The target is a DUF952 domain-containing protein from Actinomycetes, with this sequence: MRRKPRRRPTPTLSILMEPIFHIADRAAWRAAAASGLYAQSTRDQTLEEVGFIHCSYRHQLLDVAKNFYADVTTPLVLLTIAPELLDAPLVPEPPTEGAQPFPHIYGALNIGAVLTATPFVKDENGQFIFNE

The binder is a nanobody, numbered sequentially along its chain, which starts as: QVQLQESGGGLVQAGGSLRLSCAASGRTFEYYRIGWFRQAPGKEREFVAAINRLGTVINYADSVKGRFTISRDNAKNTVYLQMNSLKPEDTAVYYCAARRYYYYGESEEYWGQGTQVTVSS

Computed backbone of the complex, before any changes:
Amino acid sequence: MRRKPRRRPTPTLSILMEPIFHIADRAAWRAAAASGLYAQSTRDQTLEEVGFIHCSYRHQLLDVAKNFYADVTTPLVLLTIAPELLDAPLVPEPPTEGAQPFPHIYGALNIGAVLTATPFVKDENGQFIFNE
Amino acid sequence: QVQLQESGGGLVQAGGSLRLSCAASGRTFEYYRIGWFRQAPGKEREFVAAINRLGTVINYADSVKGRFTISRDNAKNTVYLQMNSLKPEDTAVYYCAARRYYYYGESEEYWGQGTQVTVSS
């Protein structure tokens, strides 16, 4: 079923991009919310060290969490980000030739692009919970 | 595999200027964050400047801010370090390095051979 004829009513819906996600340290996020800019990348790596902020598309998030955040014991938050609201360039880049691209933010993340920041927690089996 | 070649070093009087170039061959250079580092005799290698893929994040060591400028030309696979108001303390071998962070926690890194900069008083 494809797409319905276009008569899509809500203007914001017709131009909305799929959200992207970033797993942040809760303390780093709280500091950024006060300053207006978030400048961390993967875990404790900074934007300065890496040159961009690692993010995930929806279908990539749980694999990233499992493979790279399973041993993190500090509180995490999941940032849901609206790409159309970013001040910095968003560049999809594959990790290796032929792999699916991951979204990379090439600059600091402006707080206004963050739609939600929610606790990102594990269940009793140690698996991260994401139901969206 | 990325191979890096620095050039533009030499002898210059204090207060003078030099422009270093870091030219790359092999893989697509434009995907890499490029940094300049320097090592004076008897000292550890220290960070000087870095520029990300798009030039949107640029960092300098405090000791060179306002005097050095890093830039890149991805079409030529080259990064430049314009060094102005040089001091004898800037005397060192200057290295460029290319680093790419592409999968969470994974990176690759390549270094050039270095070019000597000597600033006489």
């Amino acid at each position: 079923m494809r797409r319905k004829p276009r008569r899509r009513p809500t203007p914001t819906l017709s131009i909305l991009m799929e959200p992207i996600f970033h797993i942040a340290d809760r303390a780093a996020w709280r500091a950024a919310a006060a300053s207006g800019l978030y400048a961390q990348s993967t875990r404790d790596q900074t934007l300065e060290e890496v040159g961009f902020i690692h993010c995930s598309y929806r279908h990539q998030l749980l694999d990233v969490a499992k493979n790279f955040y399973a041993d993190v014991t500090t509180p995490l938050v999941l940032l849901t980000i609206a790409p159309e609201l970013l001040d910095a360039p968003l560049v999809p880049e594959p990790p290796t030739e032929g792999a699916q691209p991951f979204p990379h933010i090439y600059g600091a993340l402006n707080i206004g692009a963050v739609l939600t920041a929610t606790p990102f927690v594990k269940d009793e089996n140690g698996q991260f919970i994401f139901n969206e | 595999q990325v191979q890096l070649q620095e050039s533009g070093g030499g002898l210059v009087q204090a207060g003078g200027s030099l422009r270093l170039s870091c030219a790359a061959s092999g893989r697509t250079f434009e995907y890499y964050r490029i940094g300049w580092f320097r090592q004076a005799p008897g000292k550890e290698r220290e960070f000087v400047a870095a520029i990300n893929r798009l030039g949107t994040v640029i960092n300098y060591a405090d000791s060179v801010k306002g005097r050095f400028t890093i830039s890149r030309d991805n079409a030529k696979n080259t990064v430049y370090l314009q060094m102005n108001s040089l001091k004898p303390e800037d005397t060192a071998v200057y290295y460029c390095a290319a680093r790419r962070y592409y999968y969470y926690g994974e990176s690759e890194e390549y270094w050039g051979q270095g070019t000597q900069v000597t600033v006489s008083s």

The target's site offers acidic side chains (Asp44, Glu48, Glu49, Glu93), aromatic rings (Phe68, Phe102, Tyr106) and other nonpolar surfaces (Leu47, Val50, Val64, Pro89, Pro95). All structures and outcomes here are computed, and none has been measured. Mutations always refer to the binder.

Problem: If Leu54Pro is made in CDR2, does predicted binding suffer?

Solution: Yes, severely. Leu54 rests against the target's Pro89 and Tyr106, and the variant has no reliable bound structure. Proline may both shrink that contact and distort the loop. The starting sequence remains the working design.

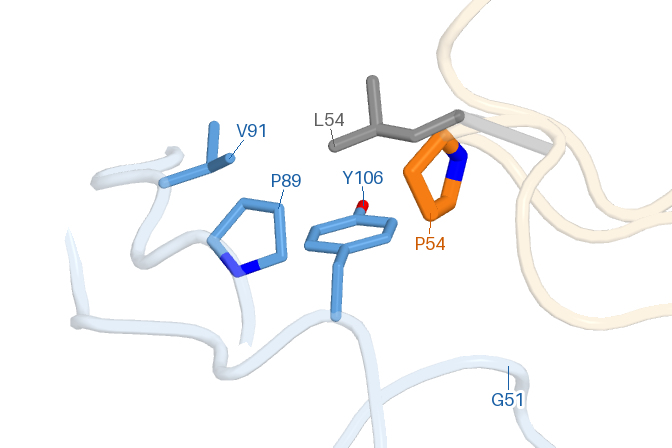
Leu54Pro overlaid on the earlier pose, with the old side chain gray, the new one orange, and target residues including Pro89 and Tyr106 blue. In every panel, a dashed line is a polar contact in that particular model; the description keeps to bonds found in a majority of the models.

Problem: Does the CDR3 variant Tyr103Met retain, exceed or fall short of the working design's predicted binding?

Solution: It exceeds it and is carried forward. Methionine touches the same target residues as tyrosine: Phe68, Pro95 and Phe102. The partners alone do not explain the gain, but a flexible, nonpolar chain may fit among these rings more comfortably.

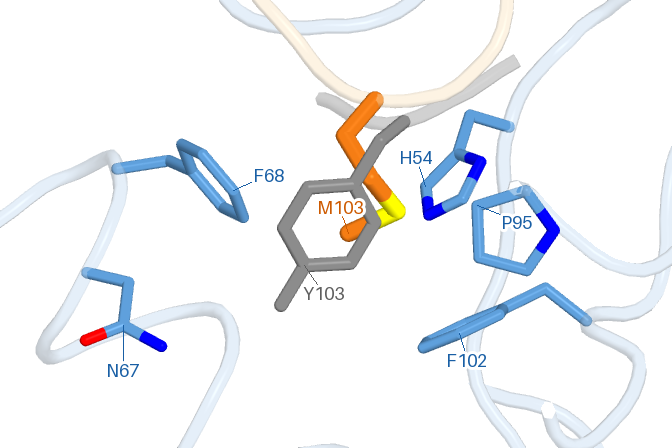
Tyr103Met beside the target's Phe68, Pro95 and Phe102.

Problem: Does Arg33Ala + Tyr101Pro improve predicted binding?

Solution: No, it makes it far worse, leaving no trustworthy complex. Arg33 hydrogen-bonds to the target backbone at Glu48 and Glu49. Tyr101 also bonds to that Glu49 backbone and touches the target's Val50 and Phe52. Neither new side chain can donate these bonds, and either loss could be responsible.

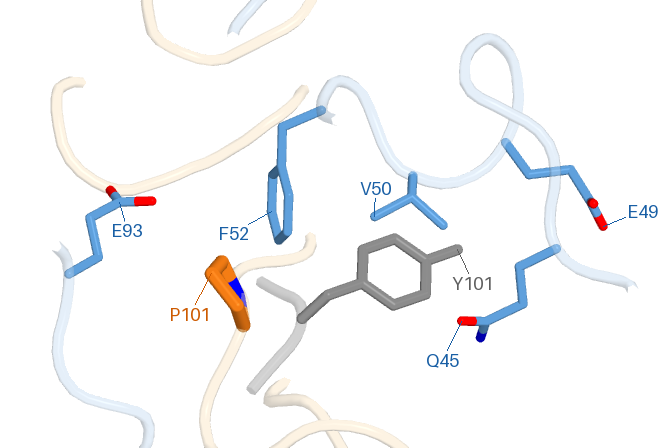
Tyr101Pro overlaid on the earlier pose, near the target's Glu49, Val50 and Phe52.

Problem: Does Gly55Ser + Tyr101Phe + Tyr102Trp raise, lower or preserve predicted binding?

Solution: It raises it, and all three mutations join the working design. Position 55 has no lasting contact before or after. Phe101 stays against the target's Glu49 and Val50 but gives up the hydrogen bond and Phe52, so the hydroxyl appears dispensable. Trp102 offers a broader ring to the same target partners, Pro95 and Thr96. No single mutation can be credited.

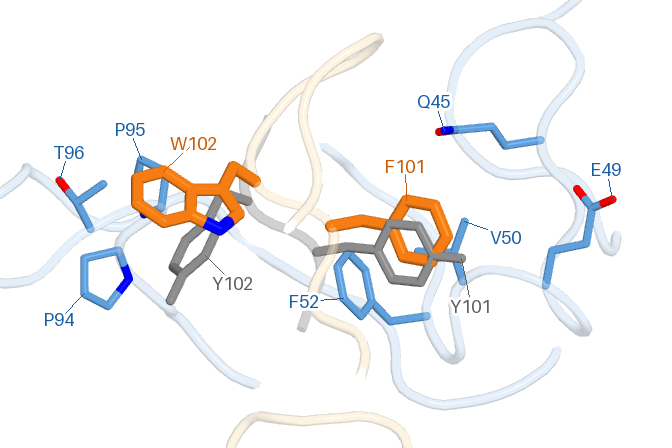
Tyr101Phe and Tyr102Trp with the target's Glu49, Val50, Pro95 and Thr96.

Problem: If Arg53Glu + Tyr104Phe is introduced, is binding expected to suffer?

Solution: Yes, greatly, and the binder's placement becomes uncertain. Arg53 forms a salt bridge with the target's Glu93, which glutamate would probably repel. Tyr104 hydrogen-bonds to the target's Asp44, and phenylalanine lacks the hydroxyl that likely makes this bond.

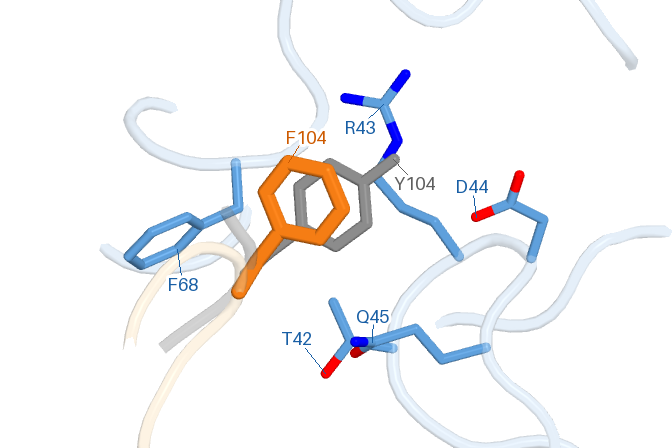
Tyr104Phe near the target's Thr42, Asp44 and Phe68.

Problem: Does Arg100Ile + Trp102His + Tyr104Thr match, exceed or fall short of the working design in modelled binding?

Solution: It falls far short, with no dependable bound arrangement. Arg100 hydrogen-bonds to the target's Pro94 backbone, which isoleucine's side chain cannot do. Trp102 covers the target's Pro95 and Thr96, while Tyr104 lies along its Thr42, Arg43, Gln45 and Phe68. Smaller residues probably leave gaps at both patches.

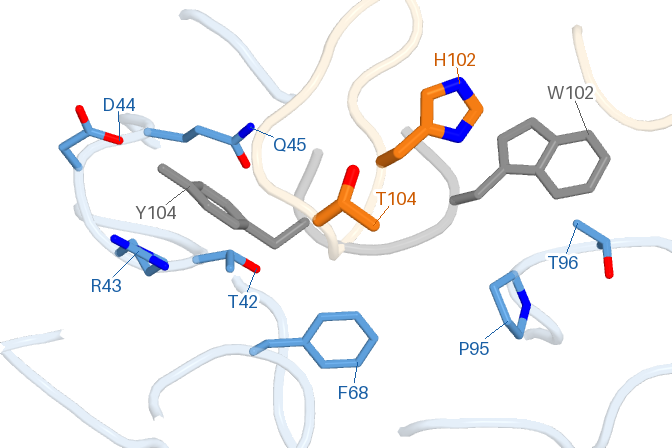
Tyr104Thr and Trp102His with the target's Asp44, Phe68, Pro95 and Thr96.

Problem: Does Leu54Ile + Trp102Arg improve computed binding?

Solution: No, it is far worse, and no convincing complex emerges. Isoleucine branches closer to the backbone than leucine and may sit poorly against the target's Pro89 and Tyr106. Arginine brings a charge where tryptophan's flat face meets the target's nonpolar Pro95.

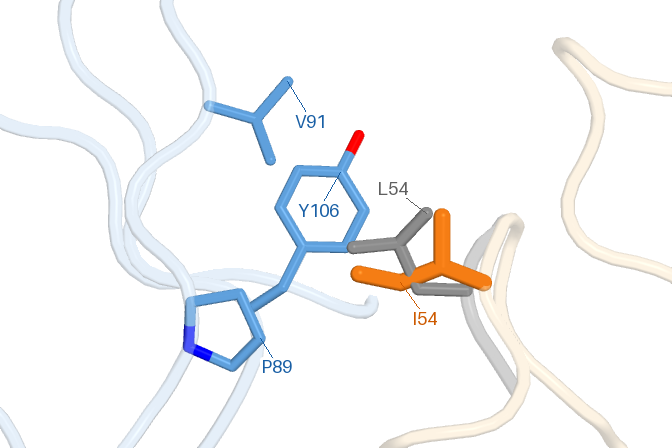
Leu54Ile beside the target's Pro89, Val91 and Tyr106.

Problem: Is Val57Ile + Phe101Pro + Trp102Ile predicted to raise, lower or preserve binding?

Solution: It lowers it sharply, and the new contacts cannot be trusted. Val57, which touches the target's Leu47, grows by only one carbon. The CDR3 mutations remove the aromatic rings facing the target's Val50 and Pro95, and proline may also bend the loop. Their effects cannot be separated.

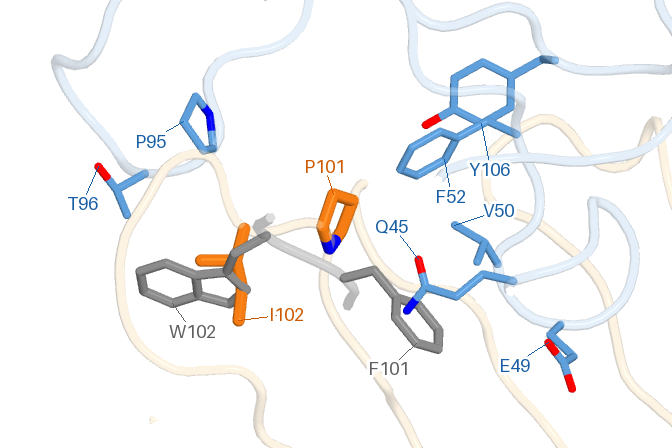
Phe101Pro and Trp102Ile overlaid on the earlier pose, near the target's Glu49, Val50 and Pro95.

Problem: If Arg27Lys + Val57Asn + Asn59His is made, does modelled binding suffer?

Solution: Yes, heavily, leaving the complex poorly defined. Arg27 only grazes the target's Glu97, so the other mutations are likelier causes. Asparagine at 57 puts a polar group by the target's Leu47, and histidine may not reproduce Asn59's hydrogen bond to the target's Glu48.

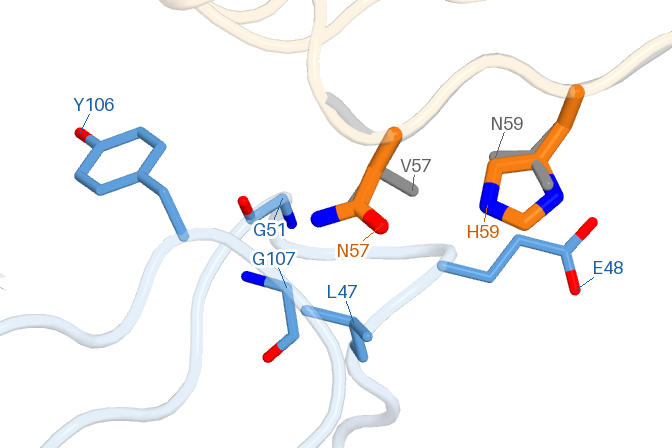
Val57Asn and Asn59His overlaid on the earlier pose, beside the target's Leu47 and Glu48.

Problem: Does Asn52Gln + Leu54Met + Tyr104Glu retain, exceed or fall short of the working design's predicted binding?

Solution: It falls far short, without a clear docking position. Asn52 hydrogen-bonds to the target's Gly51 backbone, which the longer glutamine may overshoot. Methionine could alter the fit against the target's Pro89 and Tyr106, and glutamate trades Tyr104's ring for a negative charge near the target's acidic Asp44.

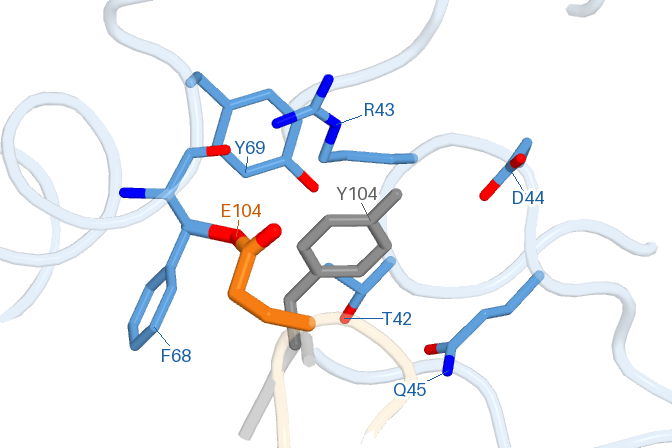
Tyr104Glu among the target's Arg43, Asp44 and Phe68.

Problem: Does Thr28Ser + Glu106Val improve predicted binding?

Solution: Yes, and both mutations are kept. Neither position touches the target consistently, before or after, so the effect seems indirect. Removing a negative charge near an acidic site may help, although neither mutation is tested alone. Elsewhere, Arg33 gains contact with the target's Val50, and Met103 and Gly105 gain backbone hydrogen bonds to the target's Thr42 and Gln45, respectively. Met103 also leaves the target's Pro95, suggesting that CDR3 resettles.

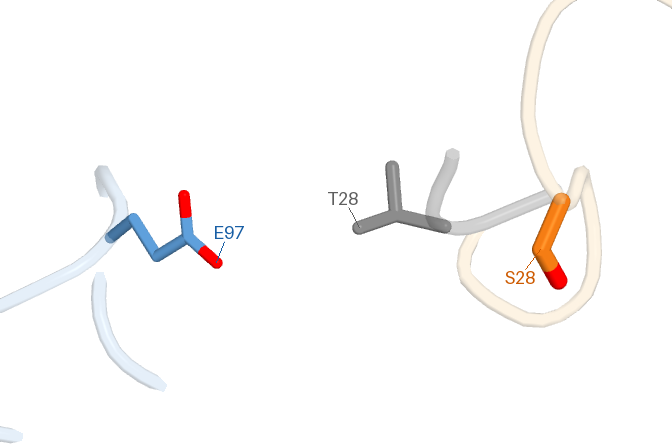
Thr28Ser with the target's Glu97.

Problem: Does Phe101Leu + Met103Gly + Tyr104Leu raise, lower or preserve computed binding?

Solution: It lowers it steeply, and the bound structure is unreliable. Met103 now nestles among the target's His54, Val64, Phe68 and Phe102, a space glycine cannot fill. The leucines remain nonpolar but may not replace Phe101's ring on the target's Val50, and Leu104 has no hydroxyl for the target's Asp44.

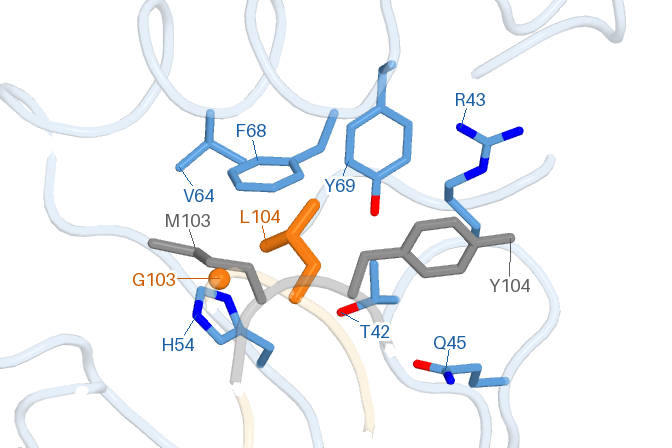
Tyr104Leu and Met103Gly near the target's Thr42, His54, Val64 and Phe68.

Problem: If Arg33Gln + Asn52Asp + Val57Leu is introduced, does predicted binding suffer?

Solution: Yes, badly, with no credible placement. Arg33 loses its charge beside the target's Glu48 and Glu49, while aspartate lacks the amide with which Asn52 probably bonds to the target's Gly51. Leucine may also crowd the target's Leu47.

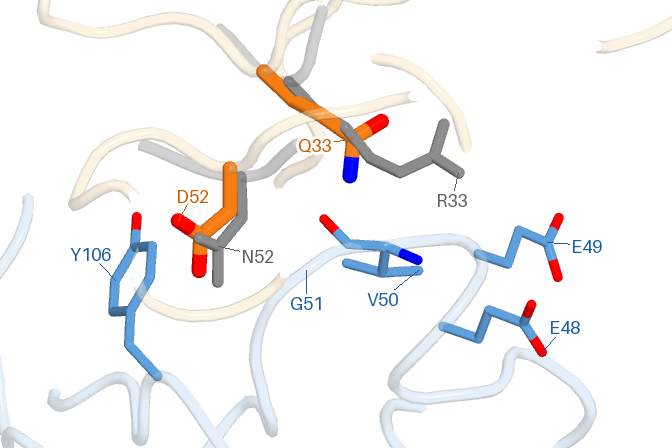
Arg33Gln and Asn52Asp beside the target's Glu48, Glu49 and Gly51.

Problem: Does Leu54Ile + Asn59Ile + Tyr104Lys match, exceed or fall short of the working design in expected binding?

Solution: It falls far short, and no clear interface remains. Isoleucine at 54 may again fit poorly against the target's Pro89 and Tyr106, and at 59 it sets a nonpolar group beside the target's charged Glu48. Lysine could pair with the target's Asp44, but lacks the ring that Tyr104 lays along its Thr42, Arg43, Gln45 and Phe68.

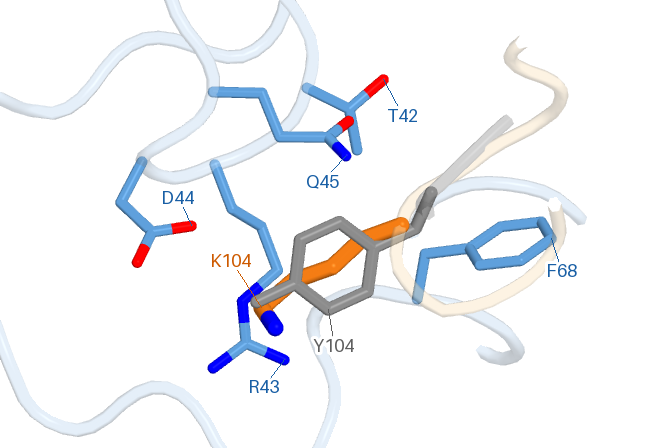
Tyr104Lys near the target's Arg43, Asp44 and Phe68.

Problem: Does Arg33Glu + Arg53His + Arg100Lys improve modelled binding?

Solution: No, it makes it far worse, and the interface is uncertain. The three arginines engage the target at Glu48 and Glu49, at Glu93, and at Pro94, respectively. Reversing one charge and largely removing another probably suits this acidic surface poorly, even though lysine keeps the third.

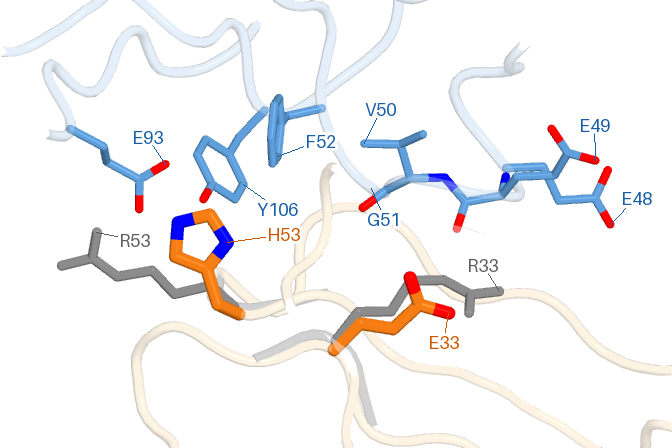
Arg53His and Arg33Glu overlaid on the earlier pose, near the target's Glu48, Glu49, Glu93 and Tyr106.

Problem: Does Thr56Ile raise, lower or preserve predicted binding?

Solution: It lowers it greatly. Thr56 rests on the target's Pro89 and hydrogen-bonds to its Tyr106 backbone, whereas isoleucine only brushes both. Asn52 also loses the target's Gly51, and Arg33 the target's Val50. New contacts from Ile58 to the target's Glu48 and from Trp102's backbone to the target's His54 apparently do not compensate. Threonine's hydroxyl probably helps anchor CDR2.

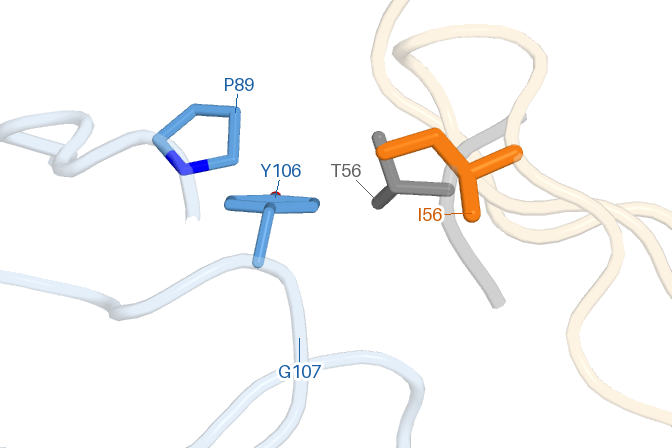
Thr56Ile beside the target's Pro89, Tyr106 and Gly107.

The best design carries Thr28Ser + Gly55Ser + Tyr101Phe + Tyr102Trp + Tyr103Met + Glu106Val. It is predicted to bind far better than the start, with a confidently modelled interface. Its sequence is: QVQLQESGGGLVQAGGSLRLSCAASGRSFEYYRIGWFRQAPGKEREFVAAINRLSTVINYADSVKGRFTISRDNAKNTVYLQMNSLKPEDTAVYYCAARRFWMYGVSEEYWGQGTQVTVSS

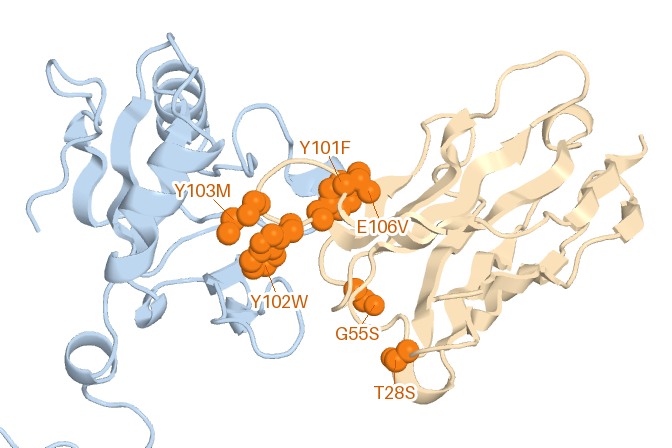
The whole final complex, with the target pale blue, the binder pale orange, and side chains that differ from the start as orange spheres.

The predictions favor arginines at binder positions 33, 53 and 100, facing the target's Glu48 and Glu49, its Glu93 and its Pro94 backbone, respectively. In CDR2, they favor the short hydrogen-bonding side chains of Asn52 and Thr56, with nonpolar Leu54 and Val57 alongside. In CDR3, they favor aromatic rings at 101 and 102, methionine at 103 among the target's Val64, Phe68 and Phe102, and tyrosine at 104 to reach the target's Asp44.

Proline at 54 and isoleucine at 56 are the clearest things to avoid, since each alone sharply lowers predicted binding. Acidic residues at contact positions, and proline or much smaller side chains across 101 to 104, also look unfavorable, though that evidence comes only from combined mutations.